# Minibinder mutations against a MarR family regulator

The target is a MarR family transcriptional regulator from Pseudomonadota.

Target sequence: MSRVKSSPLIQLVDEVSRLQGRFTSLFEPVQSYSGLKRMGDLVLNAVYEADSPPTVPQIGRSLGHPRQVIQRVVNELAADGLLERLPNPDHKRAPLLGVTDRGRALKETTDDVALDIANTFLQYAADAEECTRLARELRELRRALEAFARETQEADEA

Starting binder sequence: SLEDTDEPLTWSEIMIVVKEEAAKQGVEDKYPVIFKVLNVVFDNGGKFTYAQVIEATRKVIAELQ

In silico complex, binder last:
């Protein structure tokens, strides 16, 4: 085993990357029938799930993607009639984003397909309690990585 | 009931009608039907009655076979 693969964190990163590939394959019918690319689905979901209409920079921070990437995806979703731009009284140059009726219908339809796929997999091959536990543990690690990145960024800039 | 109204259906009601009609027609994979009917509804102004949704659903099912 190489020195790199003996690191527990690097082993975990390798498995997460492989797992991501398998989840993409498992849920491929969602994208095949909806016509949305992965980033389109993620951005539409981020606006749909938000407690209040978000801005592009807020979505970028939430998803961990550059603002320029998010802006391009938002423009495409708006051109397809799935998102709309709303006035932002706090920042006139940063519009708020809302989901249109068509976008909501598409999101809810894709959710139905995704749930059908997930429930089928859980009946076949997985323990729902274990999925919940793993999701919680991965969330804790993600938050630790976010805190580390924030402190490293602040130290470099100070 | 939804079949007793001449008024346009809400999107939630459309989804119910499409799912039920696909099931009645014996369609095993209903999700392509649902997504195609979605596009028909929005390409045609977004206001469909029960009868219009049924007709669109049956047309889509026929096209997929």
């Amino acid at each position: 085993m190489s020195r790199v693969k003996s690191s527990p964190l690097i082993q975990l990163v390798d498995e997460v990357s492989r797992l991501q590939g398998r989840f993409t394959s498992l849920f491929e019918p969602v994208q095949s029938y909806s016509g949305l690319k992965r980033m389109g689905d993620l951005v539409l979901n981020a606006v749909y799930e938000a407690d209040s209409p978000p801005t592009v920079p807020q979505i970028g921070r939430s998803l961990g993607h550059p603002r320029q990437v998010i802006q391009r995806v938002v423009n495409e979703l708006a051109a397809d009639g799935l998102l709309e731009r709303l006035p932002n009284p706090d920042h006139k140059r940063a519009p708020l984003l809302g989901v249109t009726d068509r976008g909501r219908a598409l999101k809810e339809t894709t959710d139905d397909v995704a749930l059908d796929i997930a429930n089928t997999f859980l009946q076949y091959a997985a323990d729902a309690e274990e999925c919940t536990r793993l999701a919680r543990e991965l969330r804790e690690l993600r938050r630790a990585l976010e805190a580390f990145a924030r402190e490293t960024q602040e130290a470099d800039e100070a | 009931s939804l079949e007793d109204t001449d008024e346009p259906l809400t999107w939630s009601e459309i989804m119910i009608v499409v799912k039920e009609e696909a099931a009645k027609q014996g369609v095993e994979d209903k999700y392509p039907v649902i997504f195609k009917v979605l596009n028909v509804v929005f390409d045609n102004g977004g206001k469909f009655t029960y009868a219009q949704v049924i007709e669109a659903t049956r047309k889509v099912i026929a096209e997929l076979q």

All structures and outcomes here are computed predictions about the interface, and none has been checked by experiment.

## Trial 1: Lys19→Arg and Tyr31→Lys

Binder Lys19 in helix 1 becomes arginine, and Tyr31 in helix 2 becomes lysine. The starting design, the first incumbent, has no reliable placement on the target, so neither residue has assignable contacts. The pair is inferior by the score. The variant also lacks a defined binding mode, leaving no contacts to explain why.

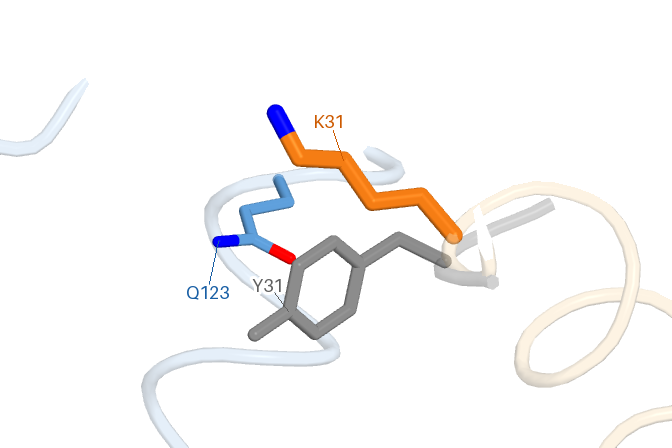
Tyr31→Lys near target Gln123, with the old binder laid onto the new pose, the old side chain gray, the new one orange and the target residue blue. These views use one predicted model apiece and draw its polar contacts as dashes; only those that persist from model to model count as bonds in the text.

## Trial 2: Asp29→Pro

Proline replaces binder Asp29, a residue with no established partner in the loop between helices 1 and 2. The mutation is predicted to be deleterious. Proline restricts the backbone, but with the placement still uncertain, the cause is unclear.

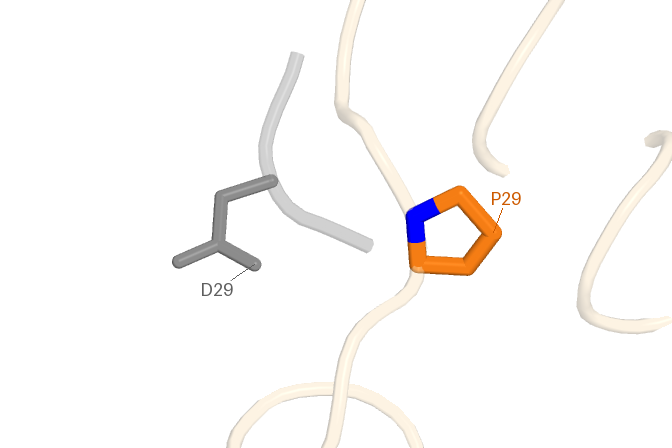
Asp29→Pro in an overlay of the two designs, with no target residue close enough to draw.

## Trial 3: Tyr31→Phe

Binder Tyr31, still without defined contacts, loses its hydroxyl and keeps its ring. By the score, this is inferior to the incumbent. No dependable interface emerges to show what the hydroxyl contributes.

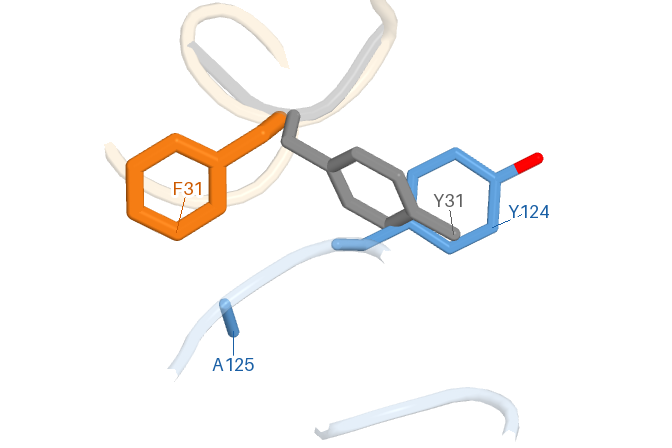
Tyr31→Phe in overlay, near target Tyr124 and Ala125.

## Trial 4: Phe35→His

In binder helix 2, Phe35, whose partners are undetermined, becomes the smaller, more polar histidine. The predicted effect is deleterious. The docking remains unresolved and offers no explanation.

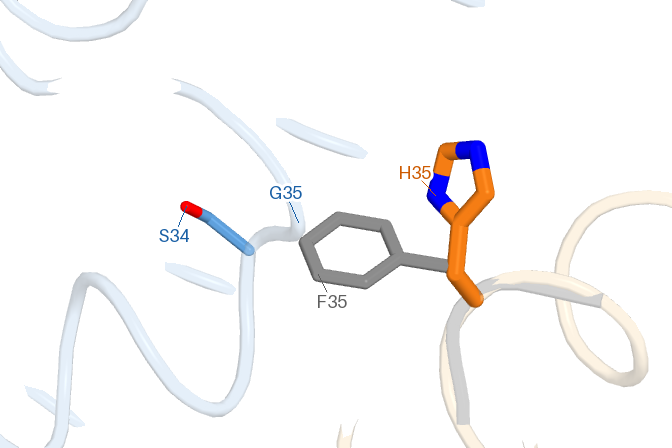
Phe35→His in overlay, near target Ser34 and Gly35.

## Trial 5: Phe35→Leu and Asn39→Glu

Binder Phe35 becomes aliphatic, while Asn39, one helical turn along, becomes acidic. Neither has known contacts. The combination is inferior by the score, so the starting design stays. The variant does not settle on the target either, and the two effects cannot be separated.

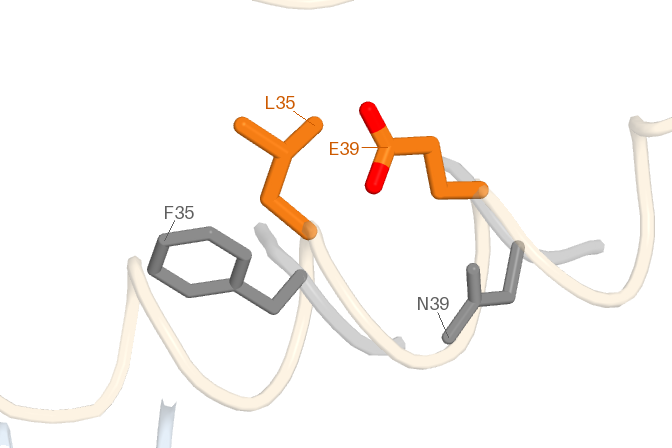
Phe35→Leu and Asn39→Glu in overlay, with no target residue close enough to draw.

## Trial 6: Asn39→Asp

Binder Asn39, with no defined partner, trades its amide for a carboxylate of nearly the same size. The result is far superior by the score and becomes the incumbent. The binder now has a well-defined placement, in which Asp39 forms a salt bridge with target Arg102. This charge pairing probably helps set helix 2 in register against the target's helical surface.

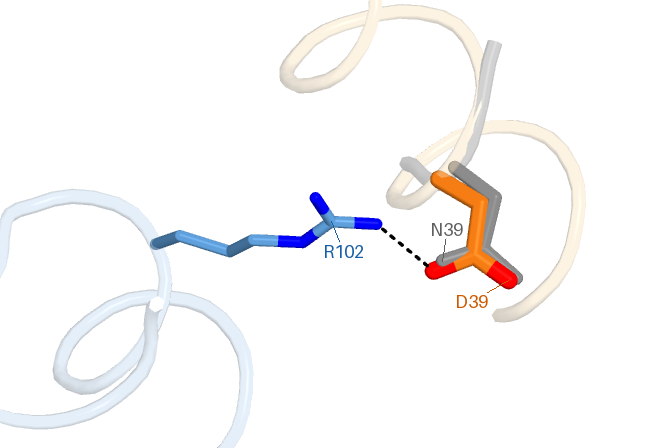
Asn39→Asp beside target Arg102.

## Trial 7: Tyr31→Ile and Phe42→Arg

Both mutations fall in binder helix 2. Tyr31 rests against target Tyr33 and Val113 and hydrogen-bonds to Asp116, while Phe42 covers target Asp101, Arg102 and Ala105. Together they are predicted to be strongly deleterious, and the defined placement disappears. Isoleucine cannot supply the hydrogen bond, and arginine would bring positive charge near Arg102, so either could be responsible.

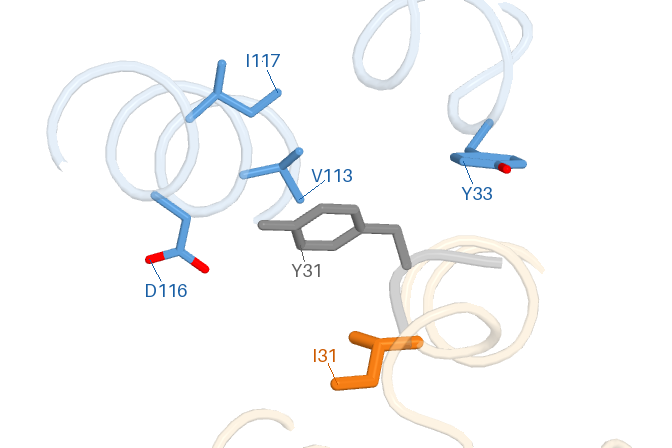
Tyr31→Ile in overlay, among target Tyr33, Val113, Asp116 and Ile117.

## Trial 8: Asp29→Ser

Serine replaces the binder's loop residue Asp29, which hydrogen-bonds to target Tyr33. The variant is far inferior by the score and no longer docks reliably. One hydrogen bond may not explain so large a change; aspartate might also help shape the loop leading into helix 2.

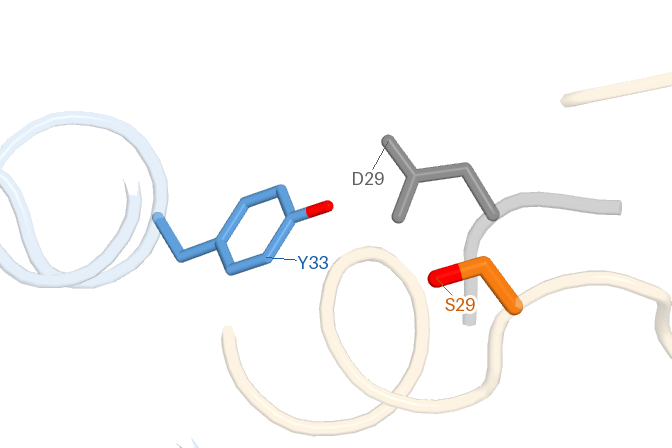
Asp29→Ser beside target Tyr33.

## Trial 9: Trp11→His and Phe42→Asp

Two binder aromatics become smaller and more polar. Trp11 in helix 1 touches target Ala105 and hydrogen-bonds to Thr109, and Phe42 lies against target Asp101, Arg102 and Ala105. A strongly deleterious effect is predicted, with no dependable binding mode left. Both mutations plausibly strip nonpolar cover from Ala105, and Asp42 may be repelled by target Asp101, but neither change is tested alone.

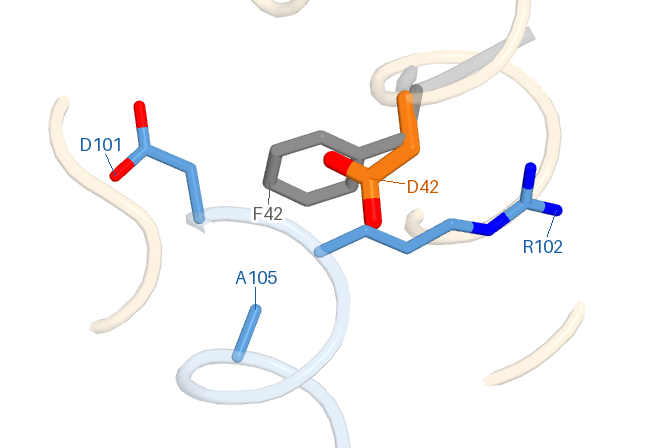
Phe42→Asp in overlay, near target Asp101, Arg102 and Ala105.

## Trial 10: Phe35→His

This mutation returns, now in the design carrying Asp39. Here binder Phe35 nestles among target Tyr33, Ser34, Leu106, Thr109, Thr110 and Val113. Histidine is far inferior by the score, and the placement becomes uncertain. The likely reason is that a polar ring is costly to bury against these aromatic and methyl-bearing side chains.

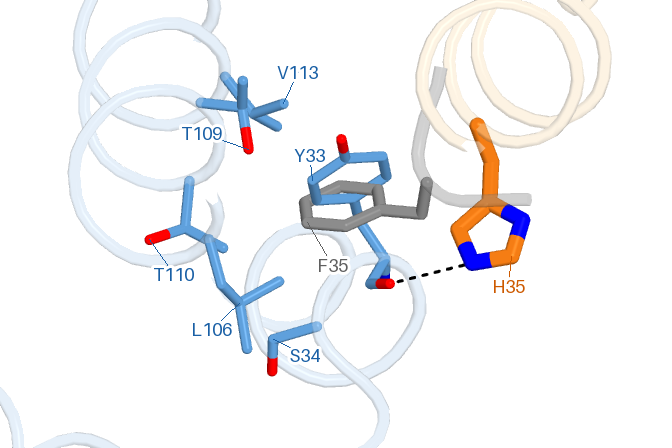
Phe35→His among target Tyr33, Ser34, Leu106, Thr109, Thr110 and Val113.

## Trial 11: Asp39→Glu

Binder Asp39, the salt-bridge partner of target Arg102, grows by one methylene. The mutation is predicted to be deleterious. Glu39 keeps the salt bridge, but binder Tyr31 loses its hydrogen bond to target Asp116. The longer side chain may shift helix 2, suggesting that reach matters here as well as charge.

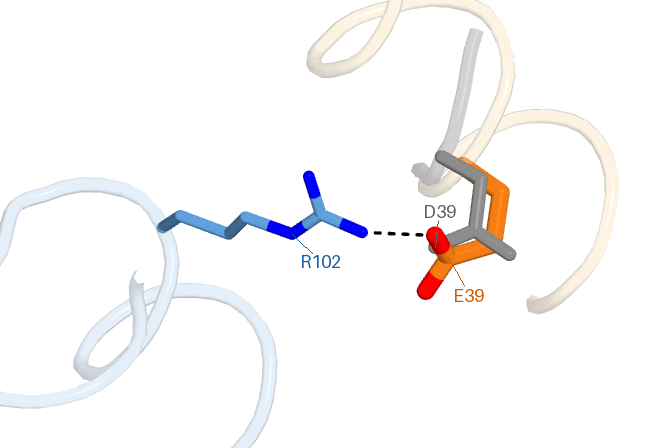
Asp39→Glu beside target Arg102.

## Trial 12: Met15→Phe and Phe42→Leu

The binder gains a ring in helix 1 and gives one up in helix 2. Met15 contacts target Thr109 and Asp112, and Phe42 contacts target Asp101, Arg102 and Ala105. The pair is predicted to be strongly beneficial, and both mutations join Asp39 in the incumbent.

Phe15 lies across target Asp112, Val113 and Asp116, while Leu42 retains Arg102 and Ala105. Binder Trp11 now reaches target Arg104 and Glu108, and binder Ser12 hydrogen-bonds to Asp112. In exchange, the binder loses the hydrogen bonds from Trp11 to target Thr109 and from Asp29 to target Tyr33, along with the salt bridge from Lys19 to Asp112. Helix 1 appears to reseat with more extensive packing, although the gain cannot be assigned to either mutation alone.

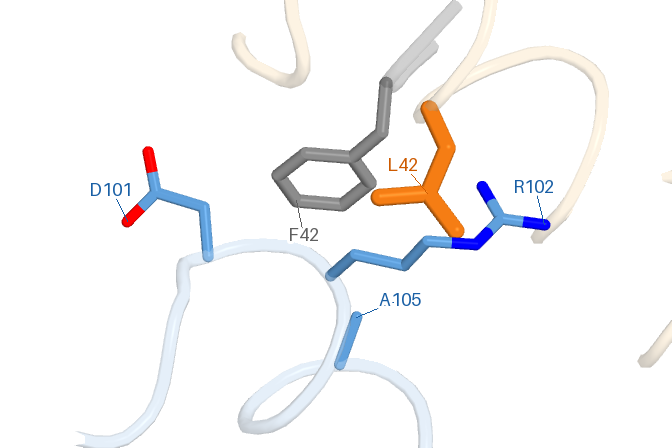
Phe42→Leu near target Asp101, Arg102 and Ala105.

## Trial 13: Phe15→Lys

Lysine replaces binder Phe15, which sits against target Val113 and the acidic Asp112 and Asp116. By the score, the variant is far inferior to the incumbent, and its position on the target is no longer resolved. Despite the nearby acids, this spot seems to favor a nonpolar side chain, which both methionine and phenylalanine provide.

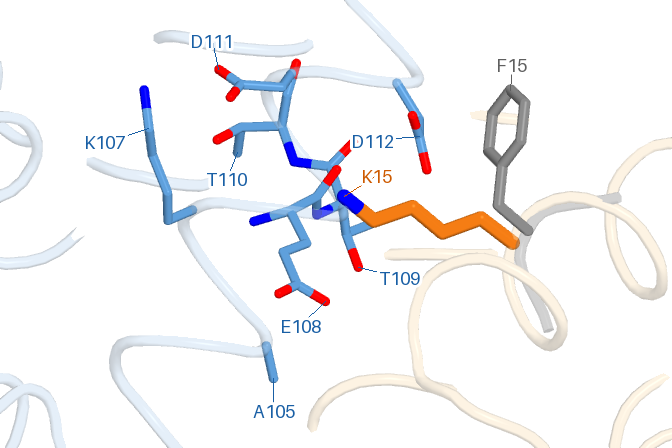
Phe15→Lys in overlay, near target residues including Glu108, Thr109 and Asp112.

## Trial 14: Phe35→Ile and Leu38→Phe

These mutations move an aromatic ring one turn along binder helix 2. Phe35 touches target Tyr33, Thr109, Thr110 and Val113, and Leu38 shares Tyr33 and Thr109. The exchange is predicted to be strongly deleterious and leaves no reliable interface. Both positions stay hydrophobic, so shape is the probable issue: isoleucine may underfill its site, phenylalanine may crowd its own, or both.

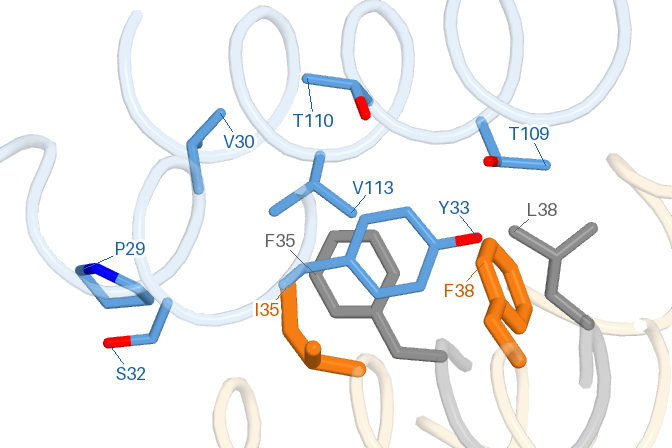
Phe35→Ile and Leu38→Phe near target residues including Pro29, Tyr33, Thr109 and Val113.

## Trial 15: Lys59→Glu

This trial reverses the charge of binder Lys59 in helix 3, which makes no persistent contact with the target. The predicted effect is about neutral, and the incumbent keeps lysine. Glu59 finds no lasting partner either, which probably explains the indifference.

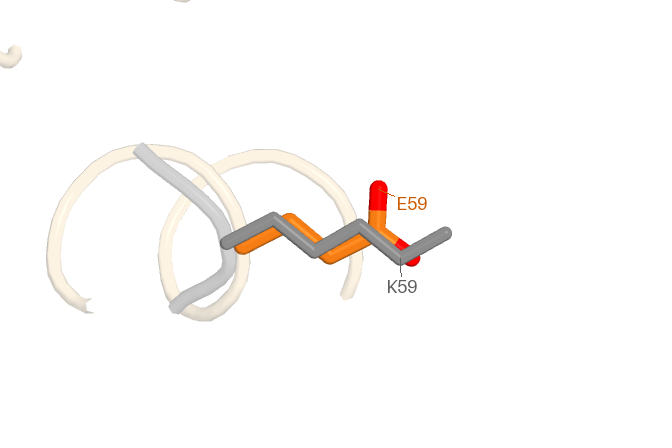
Lys59→Glu, with no target residue close enough to draw.

## Trial 16: Leu38→Val

Binder Leu38, which leans on target Tyr33 and Thr109, shortens to valine. The variant is superior by the score and becomes the incumbent. Val38 touches only Thr109, while binder Phe35 gains target Pro29 and releases Thr110. A smaller neighbor may let the Phe35 ring settle more comfortably.

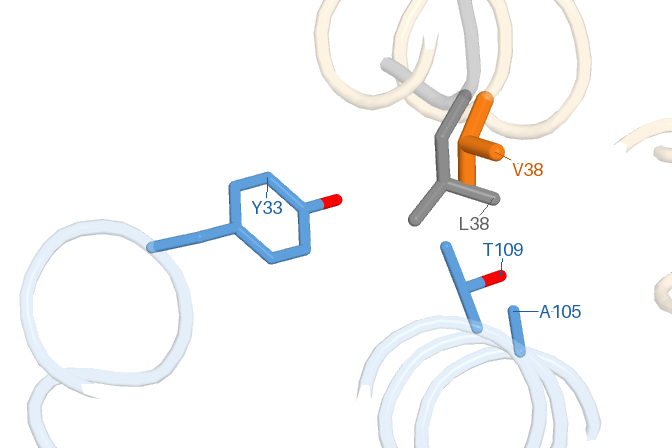
Leu38→Val near target Tyr33, Ala105 and Thr109.

## The resulting design

The best design overall carries Met15→Phe, Leu38→Val, Asn39→Asp and Phe42→Leu. It is far superior to the start by the score, and its interface is predicted with confidence.

Final binder sequence: SLEDTDEPLTWSEIFIVVKEEAAKQGVEDKYPVIFKVVDVVLDNGGKFTYAQVIEATRKVIAELQ

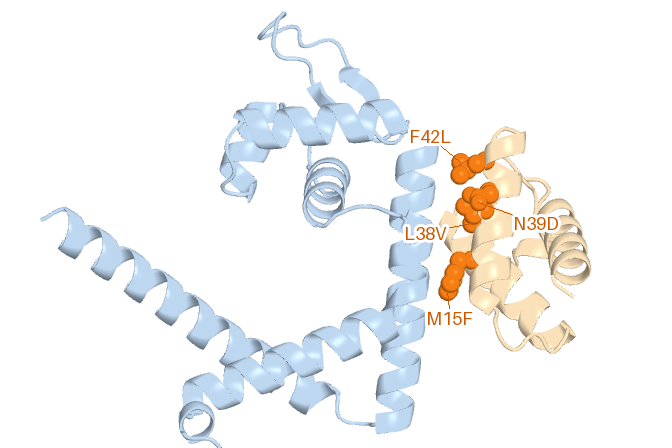
The whole final complex, with the target pale blue, the binder pale orange and side chains that differ from the start as orange spheres.

## What this target wants from a binder

The predictions favor an aromatic core on helices 1 and 2. Binder Phe15, Tyr31 and Phe35 converge on target Val113, with Phe35 also meeting Pro29, Tyr33 and Thr109. Binder Trp11 and Leu42 cover target Ala105, and the compact Val38 is preferred to leucine against Thr109.

Polar partners surround this core. Target Asp116 takes a hydrogen bond from binder Tyr31 and salt bridges from Lys19 and Lys30, while target Asp112 hydrogen-bonds to binder Ser12. At binder position 39, aspartate is favored over asparagine and glutamate. It first pairs with target Arg102, but in the final model it hydrogen-bonds to target Tyr33, and binder Asp43 supplies that salt bridge.

The predictions disfavor lysine at binder position 15, histidine at 35, and serine or proline at 29. Charged residues at 42, histidine at 11, isoleucine at 31 or 35, and phenylalanine at 38 are also suspect, though each appears only alongside another mutation.